# Substitutions in a minibinder against a bacterial nucleotidyl transferase domain protein

The target is a bacterial polymerase nucleotidyl transferase domain-containing protein.

Target sequence: MVQRIVERFRPVRVILFGSRARGEAGPWSDVDLLVVLEEVANKRQAMVEILRVLNDLPVCKDVVVTTPDEISRRGHVVGDVLRSALREGKVVYERT

Starting binder sequence: SFIERLARRIAELARERGLPPIPPESIAEAARGQPNEASELFKVRKFLREAGGPYRLFYLTVFTDALDELN

In silico complex, binder last:
Amino acid sequence: MVQRIVERFRPVRVILFGSRARGEAGPWSDVDLLVVLEEVANKRQAMVEILRVLNDLPVCKDVVVTTPDEISRRGHVVGDVLRSALREGKVVYERT
Amino acid sequence: SFIERLARRIAELARERGLPPIPPESIAEAARGQPNEASELFKVRKFLREAGGPYRLFYLTVFTDALDELN
Repeated sequence: MVQRIVERFRPVRVILFGSRARGEAGPWSDVDLLVVLEEVANKRQAMVEILRVLNDLPVCKDVVVTTPDEISRRGHVVGDVLRSALREGKVVYERT
Repeated sequence: SFIERLARRIAELARERGLPPIPPESIAEAARGQPNEASELFKVRKFLREAGGPYRLFYLTVFTDALDELN
């Protein structure tokens, strides 16, 4: 899953969040990923493209697309999924 | 709004594919009160996972198709 994203989109970072990051997941629990891209022109399109690459996997997954600039501007906003993901998430890939 | 358009299109596609109906109003309500579109989309997907039961993967595919169409 993460390897497909890394190969196709070359993210800065991928962060696992939600029930799997909290250790509350069963084998069929959803996979929630924050995908940090260097730049993105259209977040909706990036989300679609990432979801399509993962579409044949037999688990529910969710993807939130962000950038380092957006993290700087919005990463602390209470109620924002971005803040929740950054606080509870585990980095599963990071570019060197 | 975009979320209301997305909710209607999700409901339409689900019906066309023979999935149990979900009212578009319920889909749109899942996004109420969120501070931005990314948070709204996350809540819509979470709602579809919960409401879809055994069909939840099909509803999430419908979400992707609807978002692709409208974006």

Every structure and every change in binding described here is computed, and none is measured.

## Mutant 1: D65E

What is D65E predicted to do to the binding of the starting design?

Result: It impairs binding. In helix 4, the binder's D65 forms a salt bridge with the target's R52. Glutamate keeps the charge but finds no steady partner, and the binder's T64 and L57 lose their packing against target R52 and P58, respectively. Side-chain length seems to matter here as well as charge. The template, meaning the best design so far, remains the starting binder.

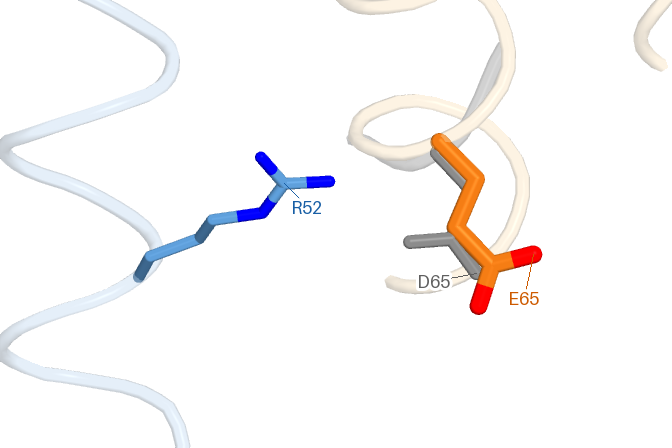
D65E beside target R52, with the old side chain in gray, the new one in orange and the target in blue. Here and below, any dashes link polar atoms that lie close in one sampled model; the text goes by what most predictions agree on, which may be fewer bonds.

## Mutant 2: P35E

Does P35E reduce the binder's predicted affinity for the target?

Result: Yes, it reduces it. This loop proline rests against target G79 and D80, whereas glutamate lies against V77 and G79. Farther away, binder T61 gains a hydrogen bond to target N55, and binder L57 leaves target V59. The loop may miss proline's rigidity, or an acid may be unwelcome near D80. The template keeps P35.

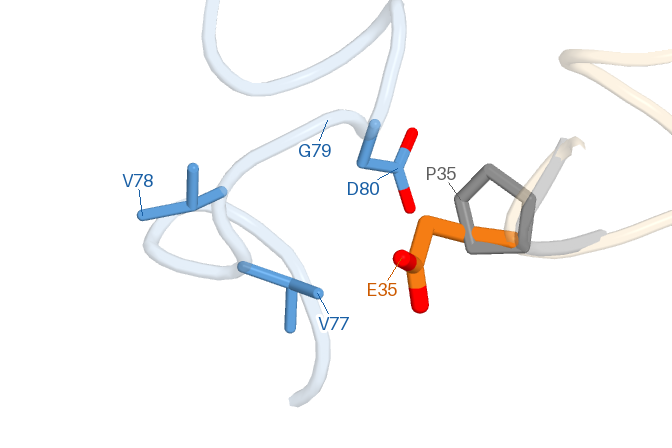
P35E with target V77, V78, G79 and D80.

## Mutant 3: N36A + N71Q

Is N36A + N71Q modelled as a stronger binder than the template, or a weaker one?

Result: A much weaker one. Both asparagines sit in binder loops: N36 hydrogen-bonds to target D80, while N71 hydrogen-bonds to target Q45 and leans on R44. The mutant cannot be placed reliably on the target, so its new contacts are unknown. Disturbing those bonds is a plausible cause, but this pair cannot tell us which substitution costs more. Neither is kept.

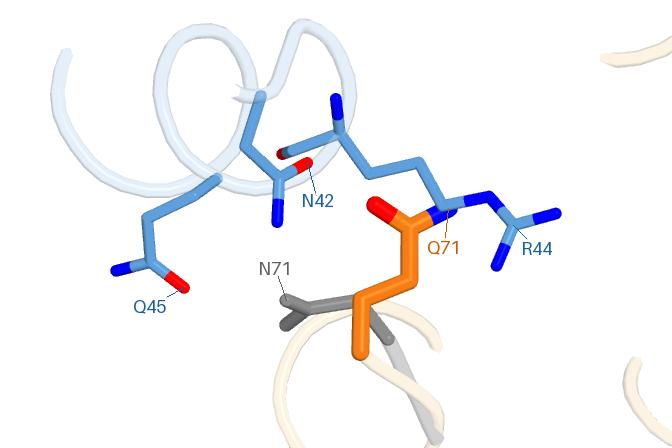
N71Q laid onto the earlier design's pose, near target N42, R44 and Q45.

## Mutant 4: F2Q + A38S

Where does F2Q + A38S land relative to the template in predicted binding?

Result: Below it. In helix 1, binder F2 packs against target R44, which glutamine only grazes. In helix 3, A38 hardly reaches target K43 and V81, while serine hydrogen-bonds to K43. Other binder residues shift too: K46 gains a salt bridge to target D32, but R49 loses its bridge to D62 and L67 comes off target M47. The losses apparently outweigh the gains, though neither substitution can be blamed alone. Both are dropped.

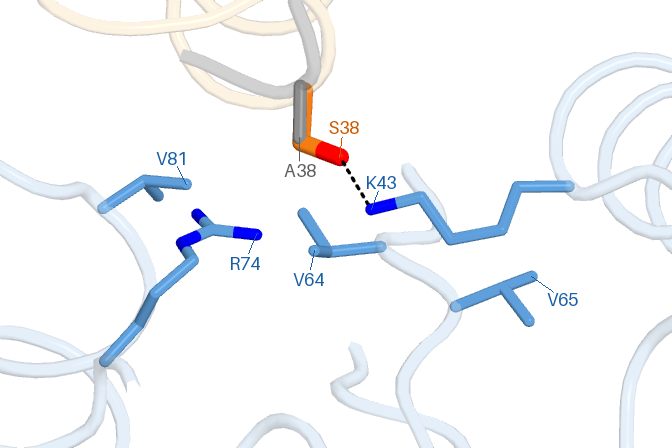
A38S among target K43, V64, V65, R74 and V81.

## Mutant 5: L57Q

Into which bin does the prediction put L57Q: stronger binder, weaker binder or no change?

Result: No appreciable change. The binder's L57, in helix 4, lies across the target loop of P58, V59 and C60. Glutamine holds on only to C60, which suggests that the rest of this packing adds little. The template retains leucine.

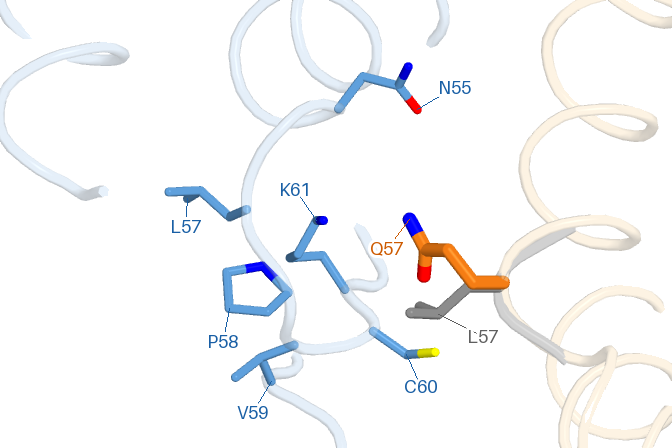
Binder substitution L57Q beside target N55 and the stretch from L57 to K61.

## Mutant 6: N36Y

How is N36Y expected to affect binding?

Result: It impairs binding severely. Tyrosine replaces the binder loop's hydrogen bond to target D80 with packing against R74 and D80, and neighbouring binder P35 slips off target G79. A bulky ring appears to be a poor exchange for a small, well-placed polar group. N36 stays.

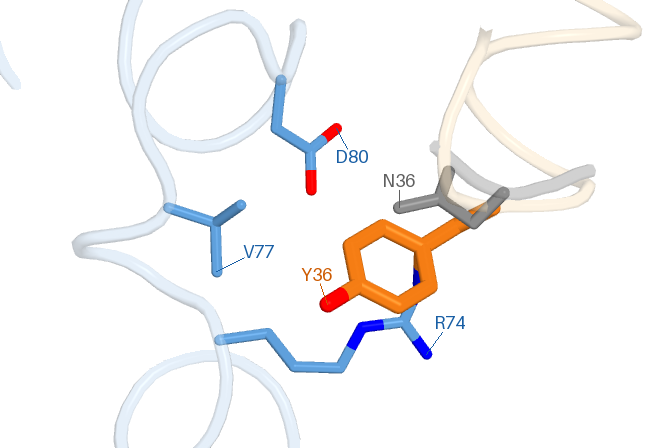
N36Y with target R74, V77 and D80.

## Mutant 7: E37W + A38V

Does E37W + A38V lower the computed affinity?

Result: Yes, sharply. In helix 3 of the template, E37 forms a salt bridge with target R44, and A38 just brushes target K43 and V81. The mutant has no trustworthy binding pose. Removing an acid and adding hydrophobic bulk probably suits this basic patch badly, but the two effects cannot be separated. The template is unchanged.

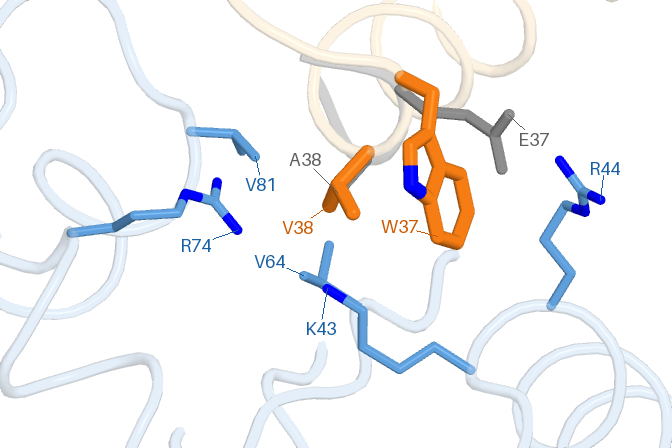
E37W + A38V with target K43, R44, V64, R74 and V81.

## Mutant 8: R45V

Which better describes R45V in the prediction: stronger than the template, or weaker?

Result: Far weaker. From helix 3, binder R45 packs against target L51, hydrogen-bonds to the backbone of K61 and forms a salt bridge with D62. With valine, the binder's position on the target becomes uncertain. A short, uncharged side chain presumably lacks both the reach and the chemistry for these jobs, and R45 remains.

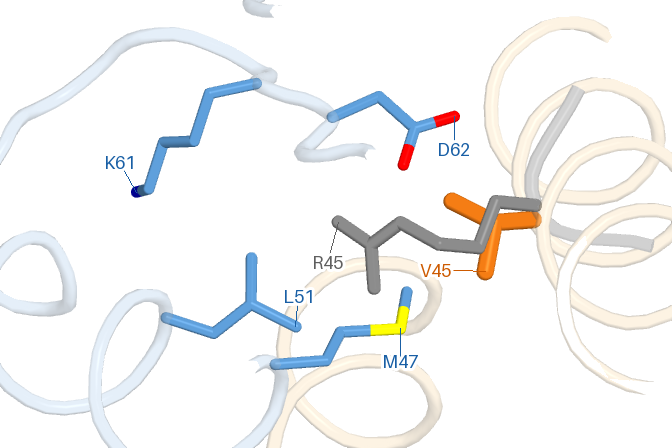
R45V laid onto the earlier design's pose, with target M47, L51, K61 and D62.

## Mutant 9: Q34H

Where does the modelled binding of Q34H fall against the template's?

Result: Below it. The binder's loop residue Q34 only skims target G79, and histidine makes no lasting contact. Elsewhere, binder R45 leaves target L51 and moves its backbone hydrogen bond from K61 to V63, binder R49 loses its bridge to target D32, and binder P35 and F42 gain packing. These mixed changes do not clearly explain the decline. Q34 is retained.

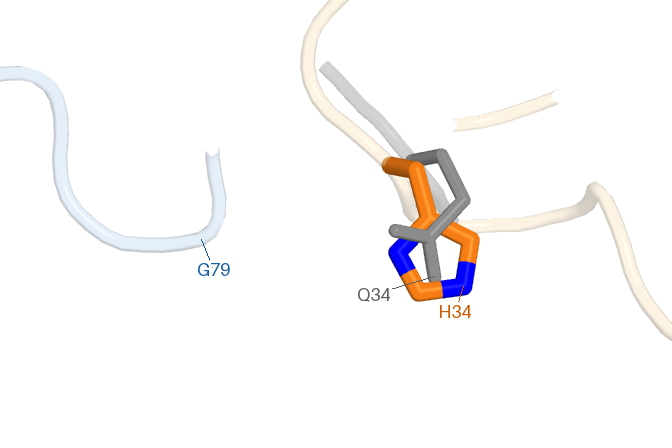
Q34H near target G79.

## Mutant 10: R56P

Does the prediction sort R56P under stronger binder, weaker binder or no change?

Result: Stronger binder. Arginine and proline both pack against target C60 from helix 4. The difference appears at binder K46, which gains salt bridges to target D30, D32 and D62, while binder R49 gives up its bridge to D32. Proline restricts the backbone and may thereby settle helix 3 against this acidic patch. R56P enters the template.

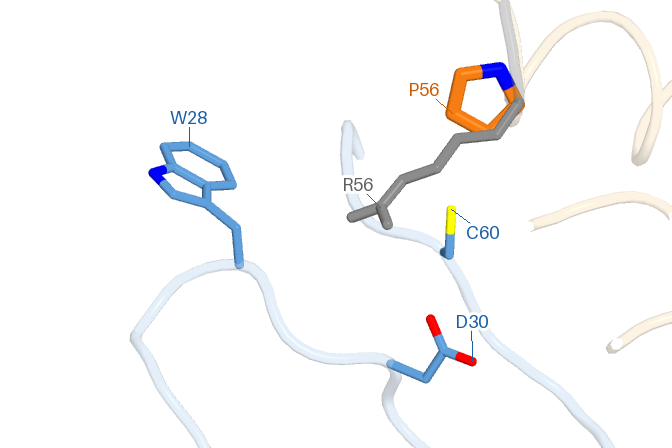
R56P with target W28, D30 and C60.

## Mutant 11: D68L

What does D68L do to the new template's predicted binding?

Result: It impairs it greatly. In helix 4, binder D68 packs against target V48 and forms a salt bridge with R52. Leucine preserves only the packing. Binder T64 and D65 also lose hold of R52, and binder K46 loses its bridge to target D62. The aspartate likely anchors this part of the helix to R52, and it stays.

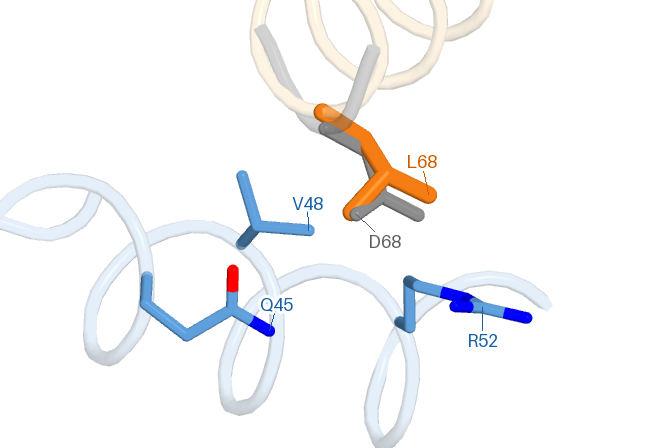
D68L with target Q45, V48 and R52.

## Mutant 12: E37K + R49Y

Is E37K + R49Y expected to reduce affinity?

Result: Yes, by a wide margin. In helix 3, binder E37 pairs with target R44, while binder R49 pairs with target D30 and rests on C60. No dependable pose emerges for the mutant. Lysine would face a like charge and tyrosine would remove a favorable one, so either or both could be responsible. Neither is carried forward.

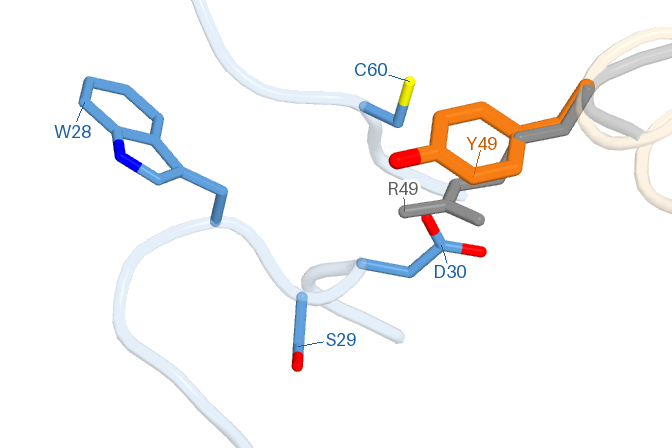
R49Y laid onto the earlier design's pose, with target W28, S29, D30 and C60.

## Mutant 13: A38D

Is A38D computed to be a stronger binder than the template, or a weaker one?

Result: A stronger one. Where alanine in helix 3 scarcely meets the target, aspartate forms salt bridges with target K43 and R74. These seem to outweigh both the nearby negative charge of target E70 and the loss of binder S39's hydrogen bond to target D80. The serine and valine tried here earlier carry no charge, though each comes with a second substitution that clouds the comparison. A38D joins the template.

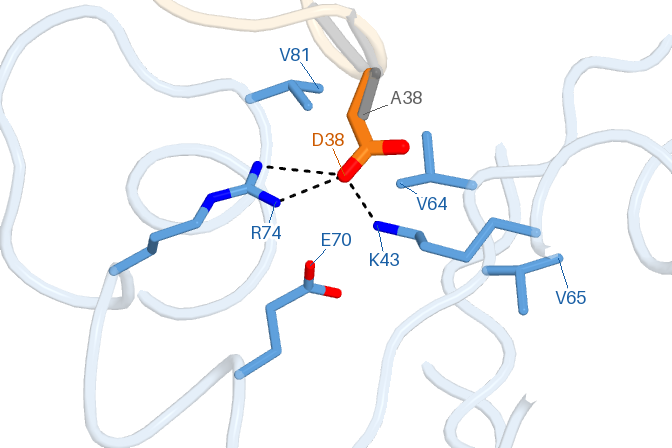
A38D among target K43, V64, V65, E70, R74 and V81.

## Mutant 14: S39N + E40Q

Where does the prediction place S39N + E40Q relative to the template?

Result: Above it. In helix 3, binder S39 hydrogen-bonds to the backbone of target V81. Asparagine keeps that bond, also bonds to the backbone of G79, and packs against D80 and V81. Binder D38 gains packing on target V64 as binder P35 leaves G79. Position 40 has no steady target contact before or after, so N39 is the likelier contributor, but it is not tested alone. Both substitutions are adopted.

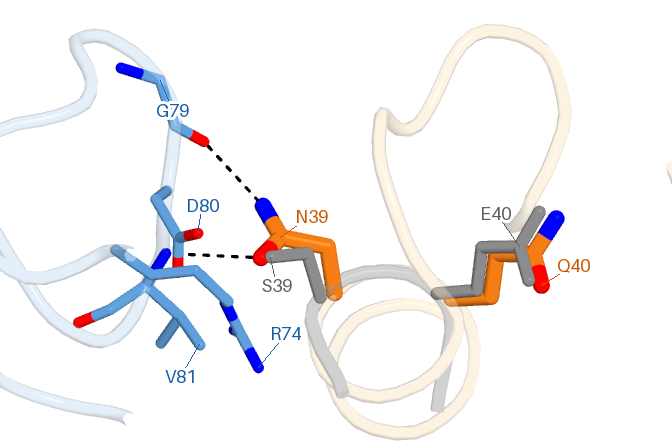
S39N + E40Q with target R74, G79, D80 and V81.

## Mutant 15: N39R

Which bin fits N39R as modelled: stronger binder, weaker binder or no change?

Result: Weaker binder, by a lot. Arginine loses asparagine's backbone hydrogen bonds and makes only glancing contact with target G79 and V81. Binder F42 also comes away from target D32. Serine and asparagine both bond to the backbone here, which suggests that the site suits a short polar side chain. The template keeps N39.

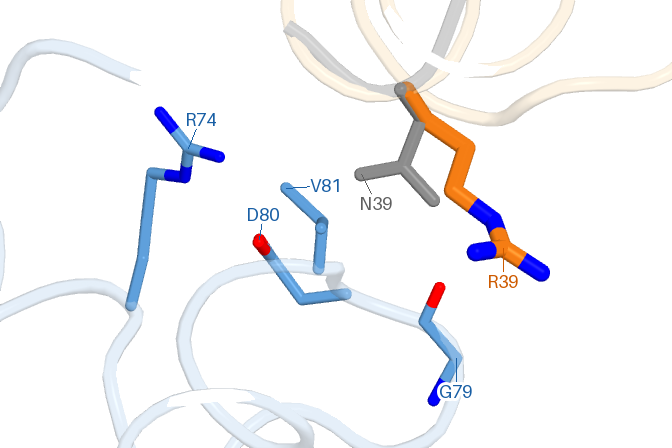
N39R with target R74, G79, D80 and V81.

## Mutant 16: N36A

What effect is N36A alone predicted to have on binding?

Result: It impairs binding. Alanine in this binder loop cannot make asparagine's hydrogen bond to target D80, and it only grazes R74. Contacts along helix 3 fall away too: binder D38, N39 and F42 lose their links to target V64, G79 and D32, respectively. Tyrosine also forfeits the D80 bond, so that bond probably helps seat the loop and the helix after it. N36 is kept.

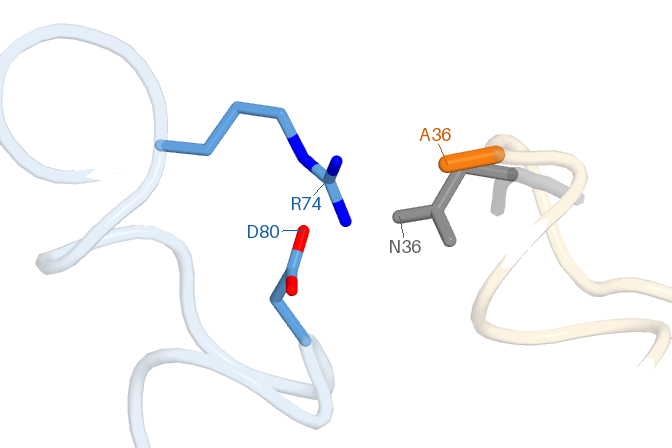
N36A with target R74 and D80.

## What this target wants from a binder

The best design carries R56P + A38D + S39N + E40Q. It is predicted to bind far better than the start, and its interface is modelled with confidence.

Final binder sequence: SFIERLARRIAELARERGLPPIPPESIAEAARGQPNEDNQLFKVRKFLREAGGPYPLFYLTVFTDALDELN

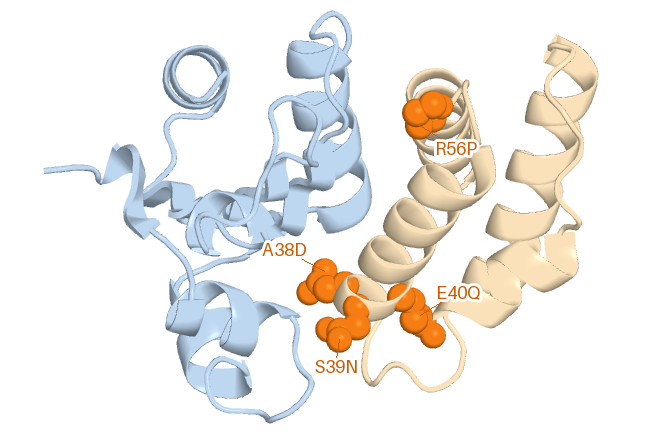
The whole final complex, with the target in pale blue, the binder in pale orange and the side chains that differ from the start as orange spheres.

The predictions favor matching charges patch by patch. The binder's basic R45, K46 and R49 meet the target's acidic cluster of D30, D32 and D62. Its acidic residues meet the target's basic ones: E37 pairs with R44, D38 with K43 and R74, and D65 and D68 with R52. At binder position 65, aspartate fares better than the longer glutamate.

Along target G79 to V81, the predictions favor compact hydrogen-bonding groups, namely asparagine at binder positions 36 and 39. Proline is preferred over the alternatives tried at 35 and 56. Hydrophobic packing comes from binder F42 on target F17 and V81, and from binder F63 and L67 around target M47, although no mutant tests those positions. Binder position 57 tolerates glutamine.

The changes to avoid, by these predictions, are trading a salt bridge for a hydrophobic side chain, as at binder 45 and 68, putting bulky residues at 36 or 39, and stripping position 36 of its hydrogen bond. Even a residue at the edge of the interface deserves care, since Q34H lowers predicted binding while making no steady contact of its own.